# Mutating a helical minibinder against a gp53-like protein

The target is a gp53-like domain-containing protein from Lachnospiraceae, possibly a single domain of it. Its site includes a helical stretch that mixes aliphatic and polar side chains, with β-strands nearby.

Target sequence: TNADLSVTNTNISYMLDELNRNLGFVYGSNSNGYYKKYNNGLLEMWGRTNFTATTNLVQIKTVNFPLSFNNTSYYFSLSLGQNGNIATKLFEGNEGGNLIRSSSSTVCGCNKTNGNWNIYFTWRAIGSWK

Starting binder: SEEAQLEADRAEGRENLKRGRKILKRIEKKMASVQANMDELEAAGTPGAKVALADRQANMKSLKKNRKDLKKAMATLEAQI

Predicted complex (target, then binder):
């Protein structure tokens, strides 16, 4: 009936507006890395960086994210790249094994067999921004 | 007039079906992209990739629900036009 169609139009219009908002994202980058920021609150970030060659066989560095999550419960992962064959460990955390996170950064470390080479790695972070 | 209002509702319905078809295409495109990323993460197999994979699986489930709900709503609308 006409009343049924009017209600159906109202319901589907609401659904379509919600879906349109939720399917959107912004893709971008800055000096810290790349990101996909979804309108629904999902935030994906990734990048590549290195531990600079040094005589120290244990190195720690902060990875800064291009954007901020709304908490520190995000998922974070690492993968060795160029010169990774001299790394014996690659890990998130400080030298004592403790996570040191902010909403926009975390601490990573590596152990290596010699200090002569930059050791490259990629990282990925996934969580919420709202 | 009553007949003018019914035709306006039908025109709105046709416009909503057009919007719905566009959004269905977007959902299906996103599902393909998420599936490709899930395949990549499964191949990597690292602990970080496994964590990311779980997040992608949840996103895929939400997209499938959205697709199902929209298809159902469009079928109802199509039957009433």
């Amino acid at each position: 009936t006409n009343a049924d169609l009017s209600v159906t139009n109202t319901n589907i219009s609401y659904m379509l507006d919600e879906l349109n908002r939720n399917l959107g994202f912004v893709y971008g980058s800055n000096s810290n890395g790349y990101y996909k920021k979804y309108n629904n609150g999902l935030l994906e970030m990734w990048g590549r960086t290195n531990f600079t060659a040094t005589t120290n066989l244990v190195q720690i560095k902060t990875v800064n994210f291009p954007l901020s999550f709304n908490n520190t419960s995000y998922y974070f992962s690492l993968s060795l790249g160029q010169n990774g064959n001299i790394a014996t460990k690659l890990f998130e955390g400080n030298e004592g094994g403790n996570l040191i996170r902010s909403s926009s950064s975390t601490v990573c470390g590596c152990n290596k067999t010699n200090g002569n080479w930059n050791i490259y790695f990629t990282w990925r972070a996934i969580g919420s921004w709202k | 007039s009553e007949e003018a209002q019914l035709e306006a509702d039908r025109a709105e319905g046709r416009e909503n079906l057009k919007r719905g078809r566009k959004i269905l295409k977007r959902i299906e495109k996103k599902m393909a992209s998420v599936q490709a990323n899930m395949d990549e993460l499964e191949a990597a197999g690292t602990p970080g990739a496994k964590v990311a994979l779980a997040d992608r699986q949840a996103n895929m489930k939400s997209l499938k629900k959205n697709r199902k709900d929209l298809k159902k709503a469009m079928a109802t609308l199509e039957a009433q036009i």

The 81-residue binder lays two helices against that stretch. Binder I23, I27, L70, A73 and L77 cover target I12, M15, L16, L19 and L23, while binder R19 pairs with target D17. All structures and binding effects here are computed predictions, not measurements. Each variant is built on and compared with the reference, the best design so far, initially the starting binder.

## K30M/R56K

With K30M/R56K, the complex is predicted to stay about as stable as before. In helix 1, binder residue 30 trades target F25 for L23. In helix 2, neither arginine nor lysine at 56 finds a steady partner.

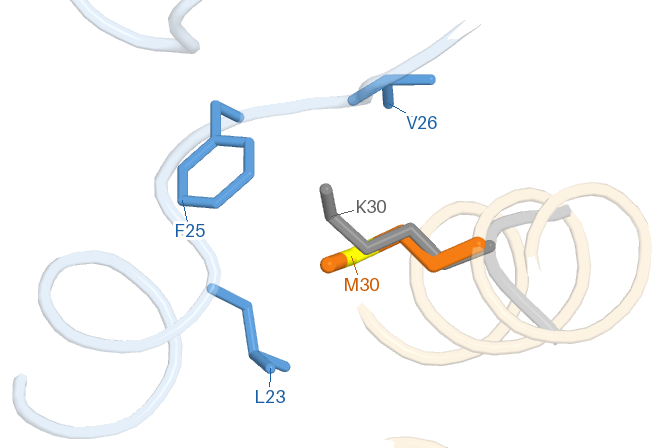
K30M beside target L23, F25 and V26, with the old binder superposed on the new pose (old side chain gray, new orange, target blue). Each close-up shows one of several predicted models, with close polar atoms joined by dashes; a bond that most other predictions lack is treated as absent in the text.

## K30V/V51A/R67K

The predicted affinity of K30V/V51A/R67K roughly matches the reference's. Valine gives up target F25 and only grazes L23, and binder R26 loses its hydrogen bond to target N20, apparently at little net cost. Binder positions 51 and 67 remain unengaged.

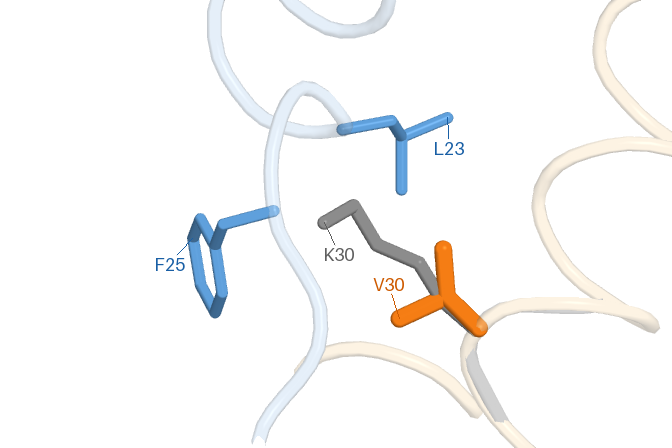
K30V near target L23 and F25, with the old binder superposed.

## A52G/R56K

In the model, A52G/R56K seems to bind about as strongly as the reference. That fits two helix 2 positions without lasting target contact before or after.

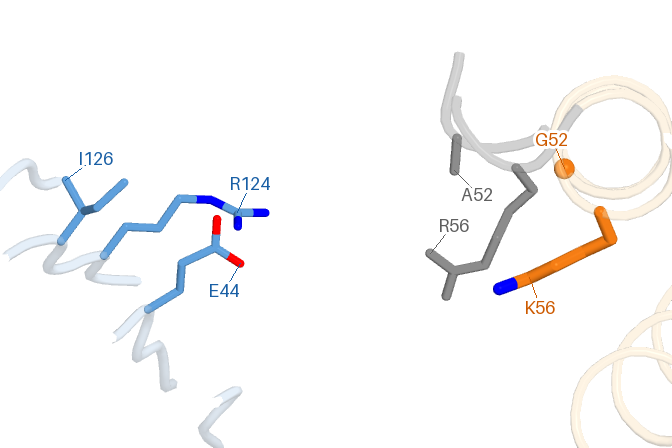
A52G/R56K with target E44, R124 and I126.

## R19E/R56N/D69E

The predicted grip of R19E/R56N/D69E loosens. Binder E19 still lies against target L16 but cannot form the salt bridge to D17. Binder N56 merely brushes target Y27, and position 69 still skims target M15. The charge reversal is a plausible cause, but it is not isolated.

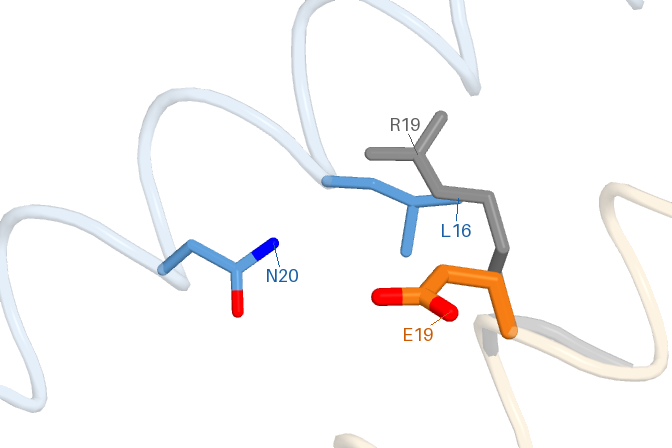
R19E near target L16 and N20, with the old binder superposed.

## D9N/R56M/N66D

With D9N/R56M/N66D, the binder is predicted to bind more tightly, and this becomes the reference. Binder N9 keeps the aspartate's contacts and adds a hydrogen bond to target N2. Binder M56 settles against target L42, a hydrophobic strand residue that arginine did not engage, while D66 stays on target L19. Binder N37 also gains a hydrogen bond to target E44. This variant cannot apportion the credit.

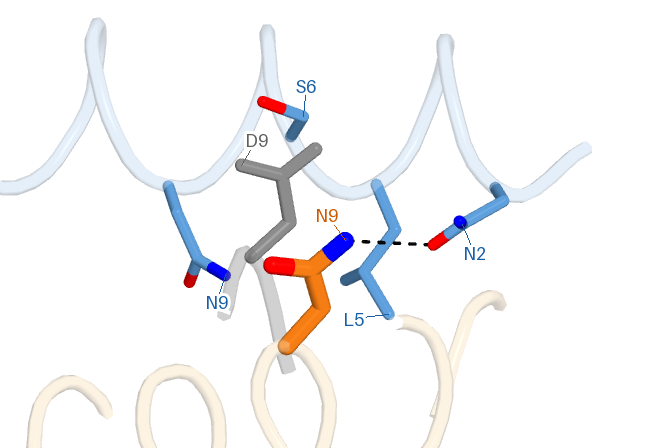
D9N among target N2, L5, S6 and N9.

## R10K/R19E/K30V

R10K/R19E/K30V leaves the modelled complex about as stable as the reference. Binder residue 10 remains marginal, and residue 30 moves from target Y38 to L23. The bridge to target D17 disappears again, so it seems dispensable, at least in this combination.

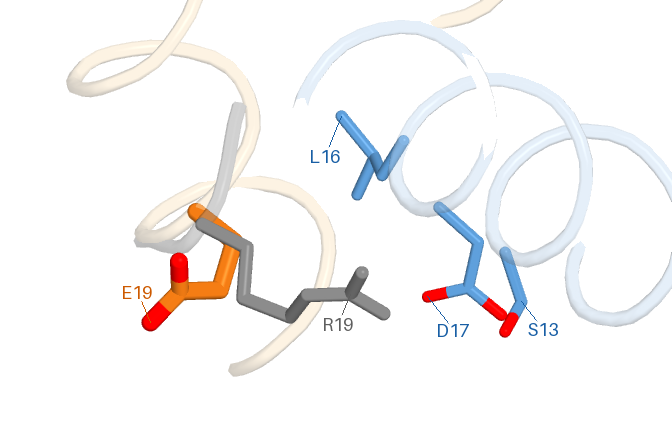
R19E with target S13, L16 and D17.

## M56S

For M56S, computed affinity is lower than the reference's. Serine loses target L42, the pose shifts, and binder N37 lets go of target E44. This single mutation suggests that methionine's long nonpolar side chain helps hold the binder against the strands.

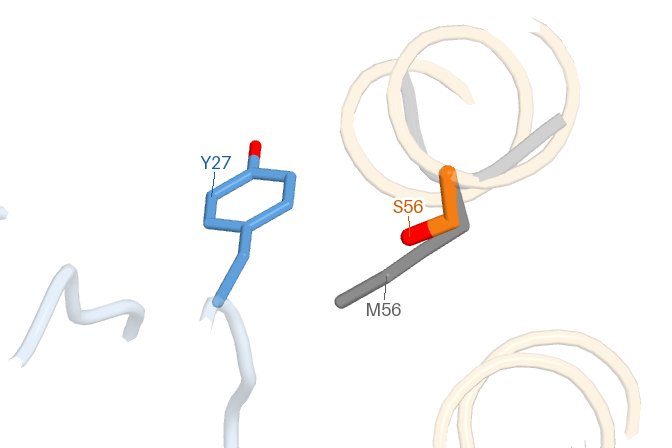
M56S and target Y27, with the old binder superposed.

## N37H/L63S/A73Y

N37H/L63S/A73Y is expected to bind less strongly than the reference. Binder residue 37 exchanges hydrogen bonds with target E44 and R124 for one to the target Y27 backbone. Serine drops a faint contact with target L23, and tyrosine adds target N11 to I12 and M15. The pose shifts, and binder E40 loses its polar links to target Y75 and R124, which the new contacts apparently do not repay.

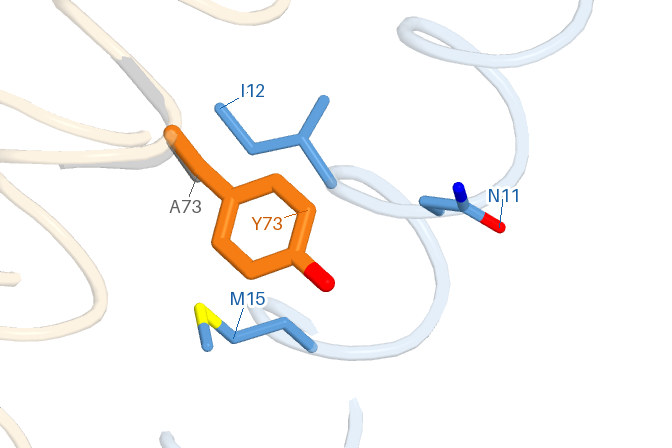
A73Y against target N11, I12 and M15, with the old binder superposed.

## N16L/N37E

The modelled hold of N16L/N37E on the target slackens. Leucine touches target N9 and S13 but cannot reproduce asparagine's hydrogen bond to target N9. Binder E37 loses target E44 and R124, perhaps repelled by the former. Either amide could matter.

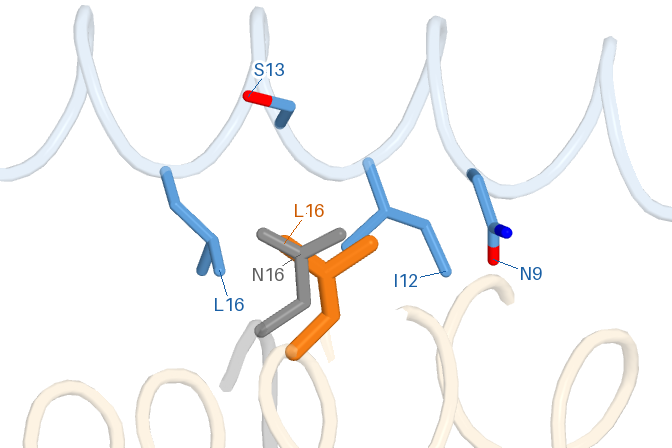
N16L among target N9, I12, S13 and L16.

## K30R

With K30R, predicted binding is far tighter, and the mutation is carried forward. Arginine retains lysine's packing against target Y38, adds packing against target L23, and hydrogen-bonds to that leucine's backbone. Its guanidinium probably offers a reach and bonding geometry that lysine, methionine and valine lack.

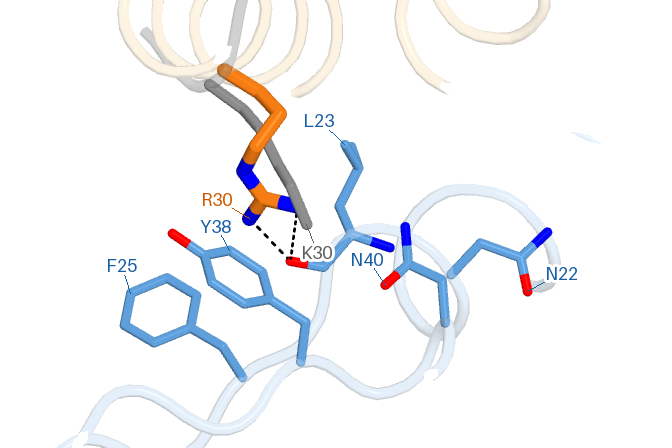
K30R with target N22, L23, F25, Y38 and N40.

## S33E/N59E

Owing to S33E/N59E, the modelled complex strengthens, giving a new reference. Where serine only grazed target Y38, binder E33 forms a salt bridge with target K36. Binder E59 keeps the hydrogen bond to target N40 and adds packing against L42. Meanwhile, binder R30 leaves target L23 to bond with target Y38 and E44. Better charge pairing along the strands is a likely explanation, though neither mutation is tested alone.

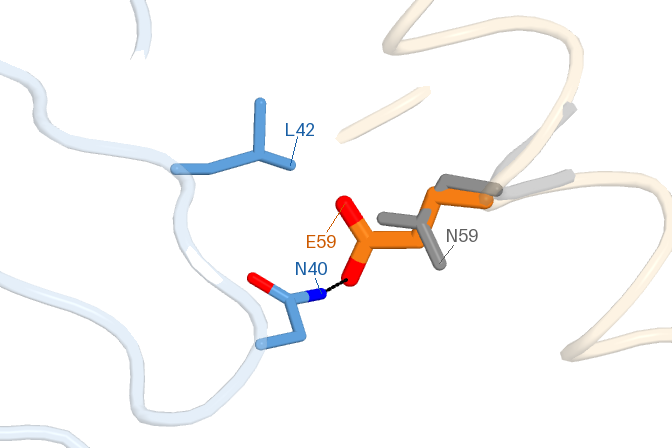
N59E beside target N40 and L42.

## E12D

The computed affinity of E12D is about the same as the reference's, and the mutation is not kept. The shorter acid scarcely reaches target N9, suggesting that glutamate's packing there contributes little.

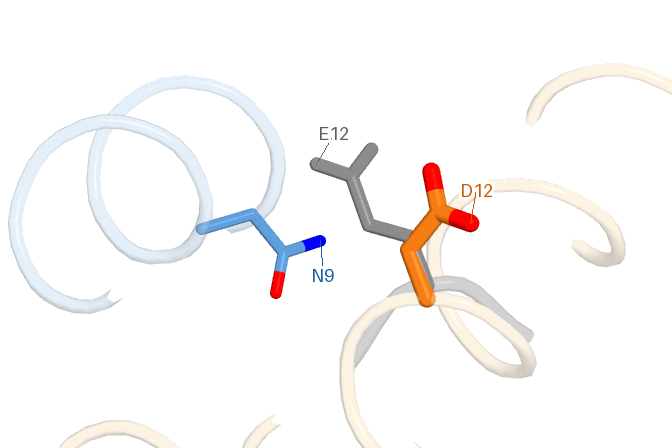
E12D beside target N9.

## L41M/L70Y/M74V

L41M/L70Y/M74V is predicted to bind far less strongly than the reference. Binder L70 nestles among target I12, M15, L16 and L19, whereas tyrosine retains only L16, suggesting a poor fit to this aliphatic patch. The other mutations may contribute: binder M41 stays on target Y75, but V74 loses a faint contact with target I12.

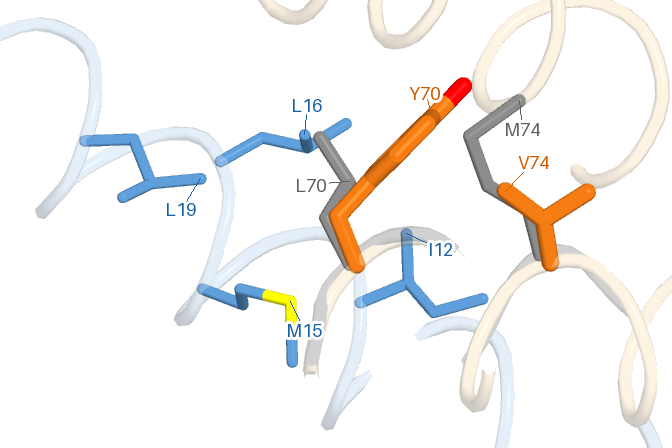
L70Y/M74V with target I12, M15, L16 and L19.

## E12T/G48A/D69E

The grip of E12T/G48A/D69E weakens in the model. Local contacts do not explain this: binder residue 12 still meets target N9, and 48 and 69 remain peripheral. Elsewhere, binder D55 loses its hydrogen bond to target S128 and binder E59 leaves target L42, so the effect may be indirect.

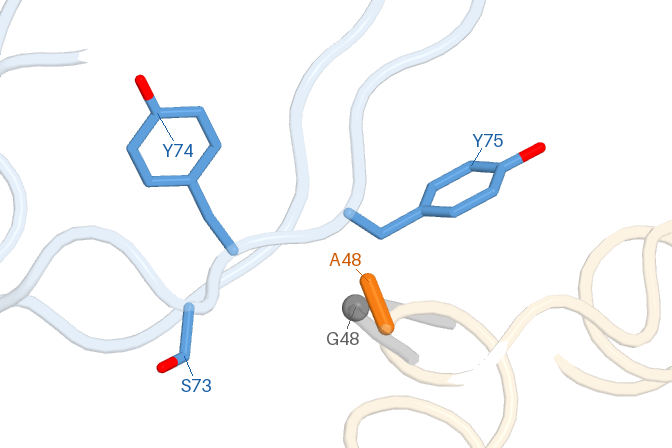
G48A near target S73, Y74 and Y75.

## E12L/A49V

With E12L/A49V, the binder is expected to bind less tightly. Leucine preserves contact with target N9. Valine, although larger, only skims target Y75 where alanine sat against it, and binder M56 loses target L42. Extra bulk at 49 may disturb the seating of helix 2, though E12L cannot be excluded.

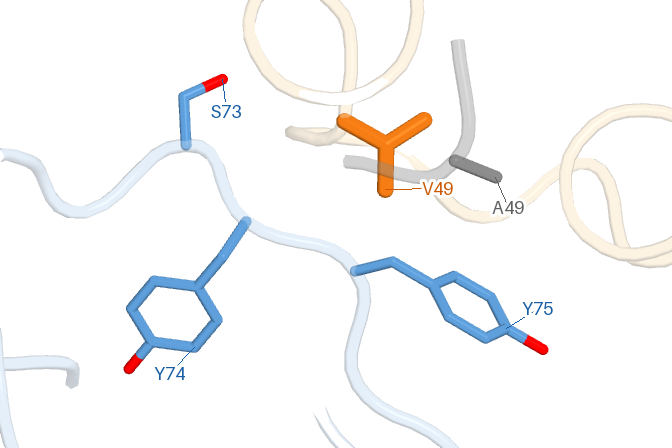
A49V near target S73, Y74 and Y75.

## R10K/A52G

Owing to R10K/A52G, the predicted complex weakens. Binder residue 10 still brushes target L5, while glycine loses alanine's light contacts with target Y75 and I126. Binder D55 and E59 again lose target S128 and L42, respectively. Both mutations appeared in neutral variants earlier; glycine's flexibility may cost more now that this part of helix 2 engages the target.

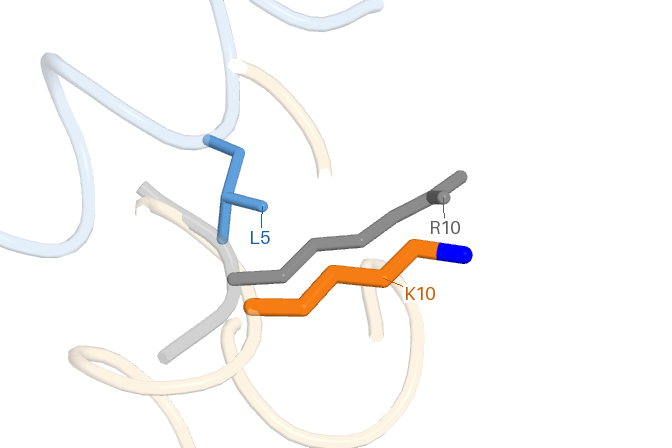
R10K beside target L5.

## A44I/M74L

For A44I/M74L, predicted affinity is far lower than the reference's. Binder residue 44 still rests on target Y75, and 74 still grazes target I12, so local contacts explain little. Farther off, binder E33 loses its bridge to target K36, and binder N37 its bond to target E44. The bulkier isoleucine might displace helix 1, but both variants that replace M74 fare very poorly.

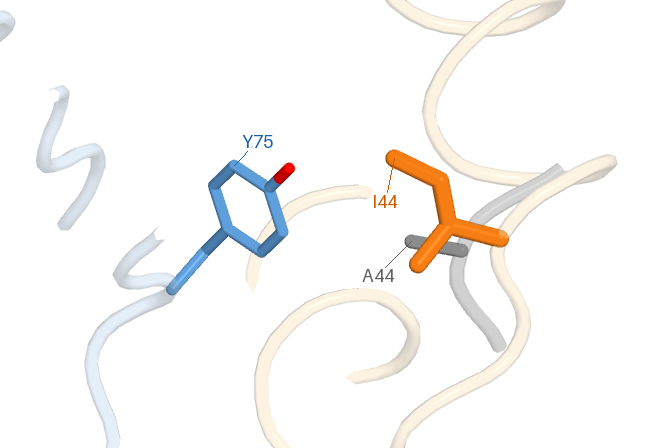
A44I against target Y75.

## The resulting design and what the target favors

The best design carries D9N/K30R/S33E/R56M/N59E/N66D. It is predicted to bind far better than the start, with a confidently modelled interface.

Final binder: SEEAQLEANRAEGRENLKRGRKILKRIEKRMAEVQANMDELEAAGTPGAKVALADMQAEMKSLKKDRKDLKKAMATLEAQI

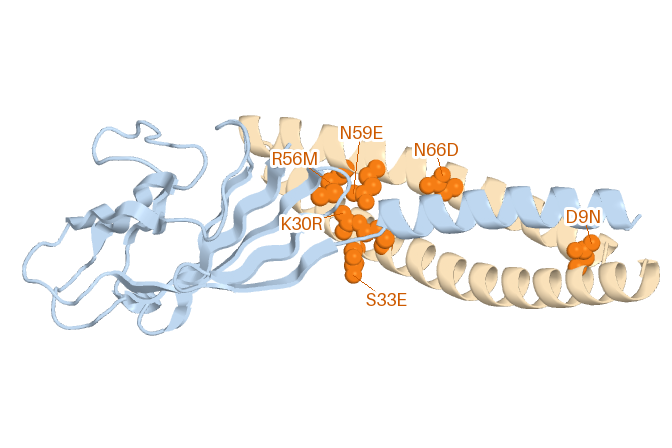
The final complex, with the target pale blue, the binder pale orange and side chains that differ from the start as orange spheres.

The predictions favor a binder that spans both the target's helical stretch and its strands. On the helical side, aliphatic binder I23, I27, L70, A73 and L77 cover the hydrophobic face, while the amides of binder N9 and N16 hydrogen-bond to target N2 and N9.

On the strand side, single mutations give the clearest support to arginine at binder position 30, which ends up against target Y38 and E44, and methionine at 56, against target L42. Less directly, the predictions favor glutamates at binder 33, 40 and 59, facing target K36, R124 and N40, and a neutral asparagine at 37 between target E44 and R124.

They disfavor serine at binder 56. Combined mutations also counsel against tyrosine at 70, replacing the asparagines at 16 and 37, disturbing M74, glycine at 52 once the strands are engaged, and added bulk at 44, 48 and 49, near target Y75.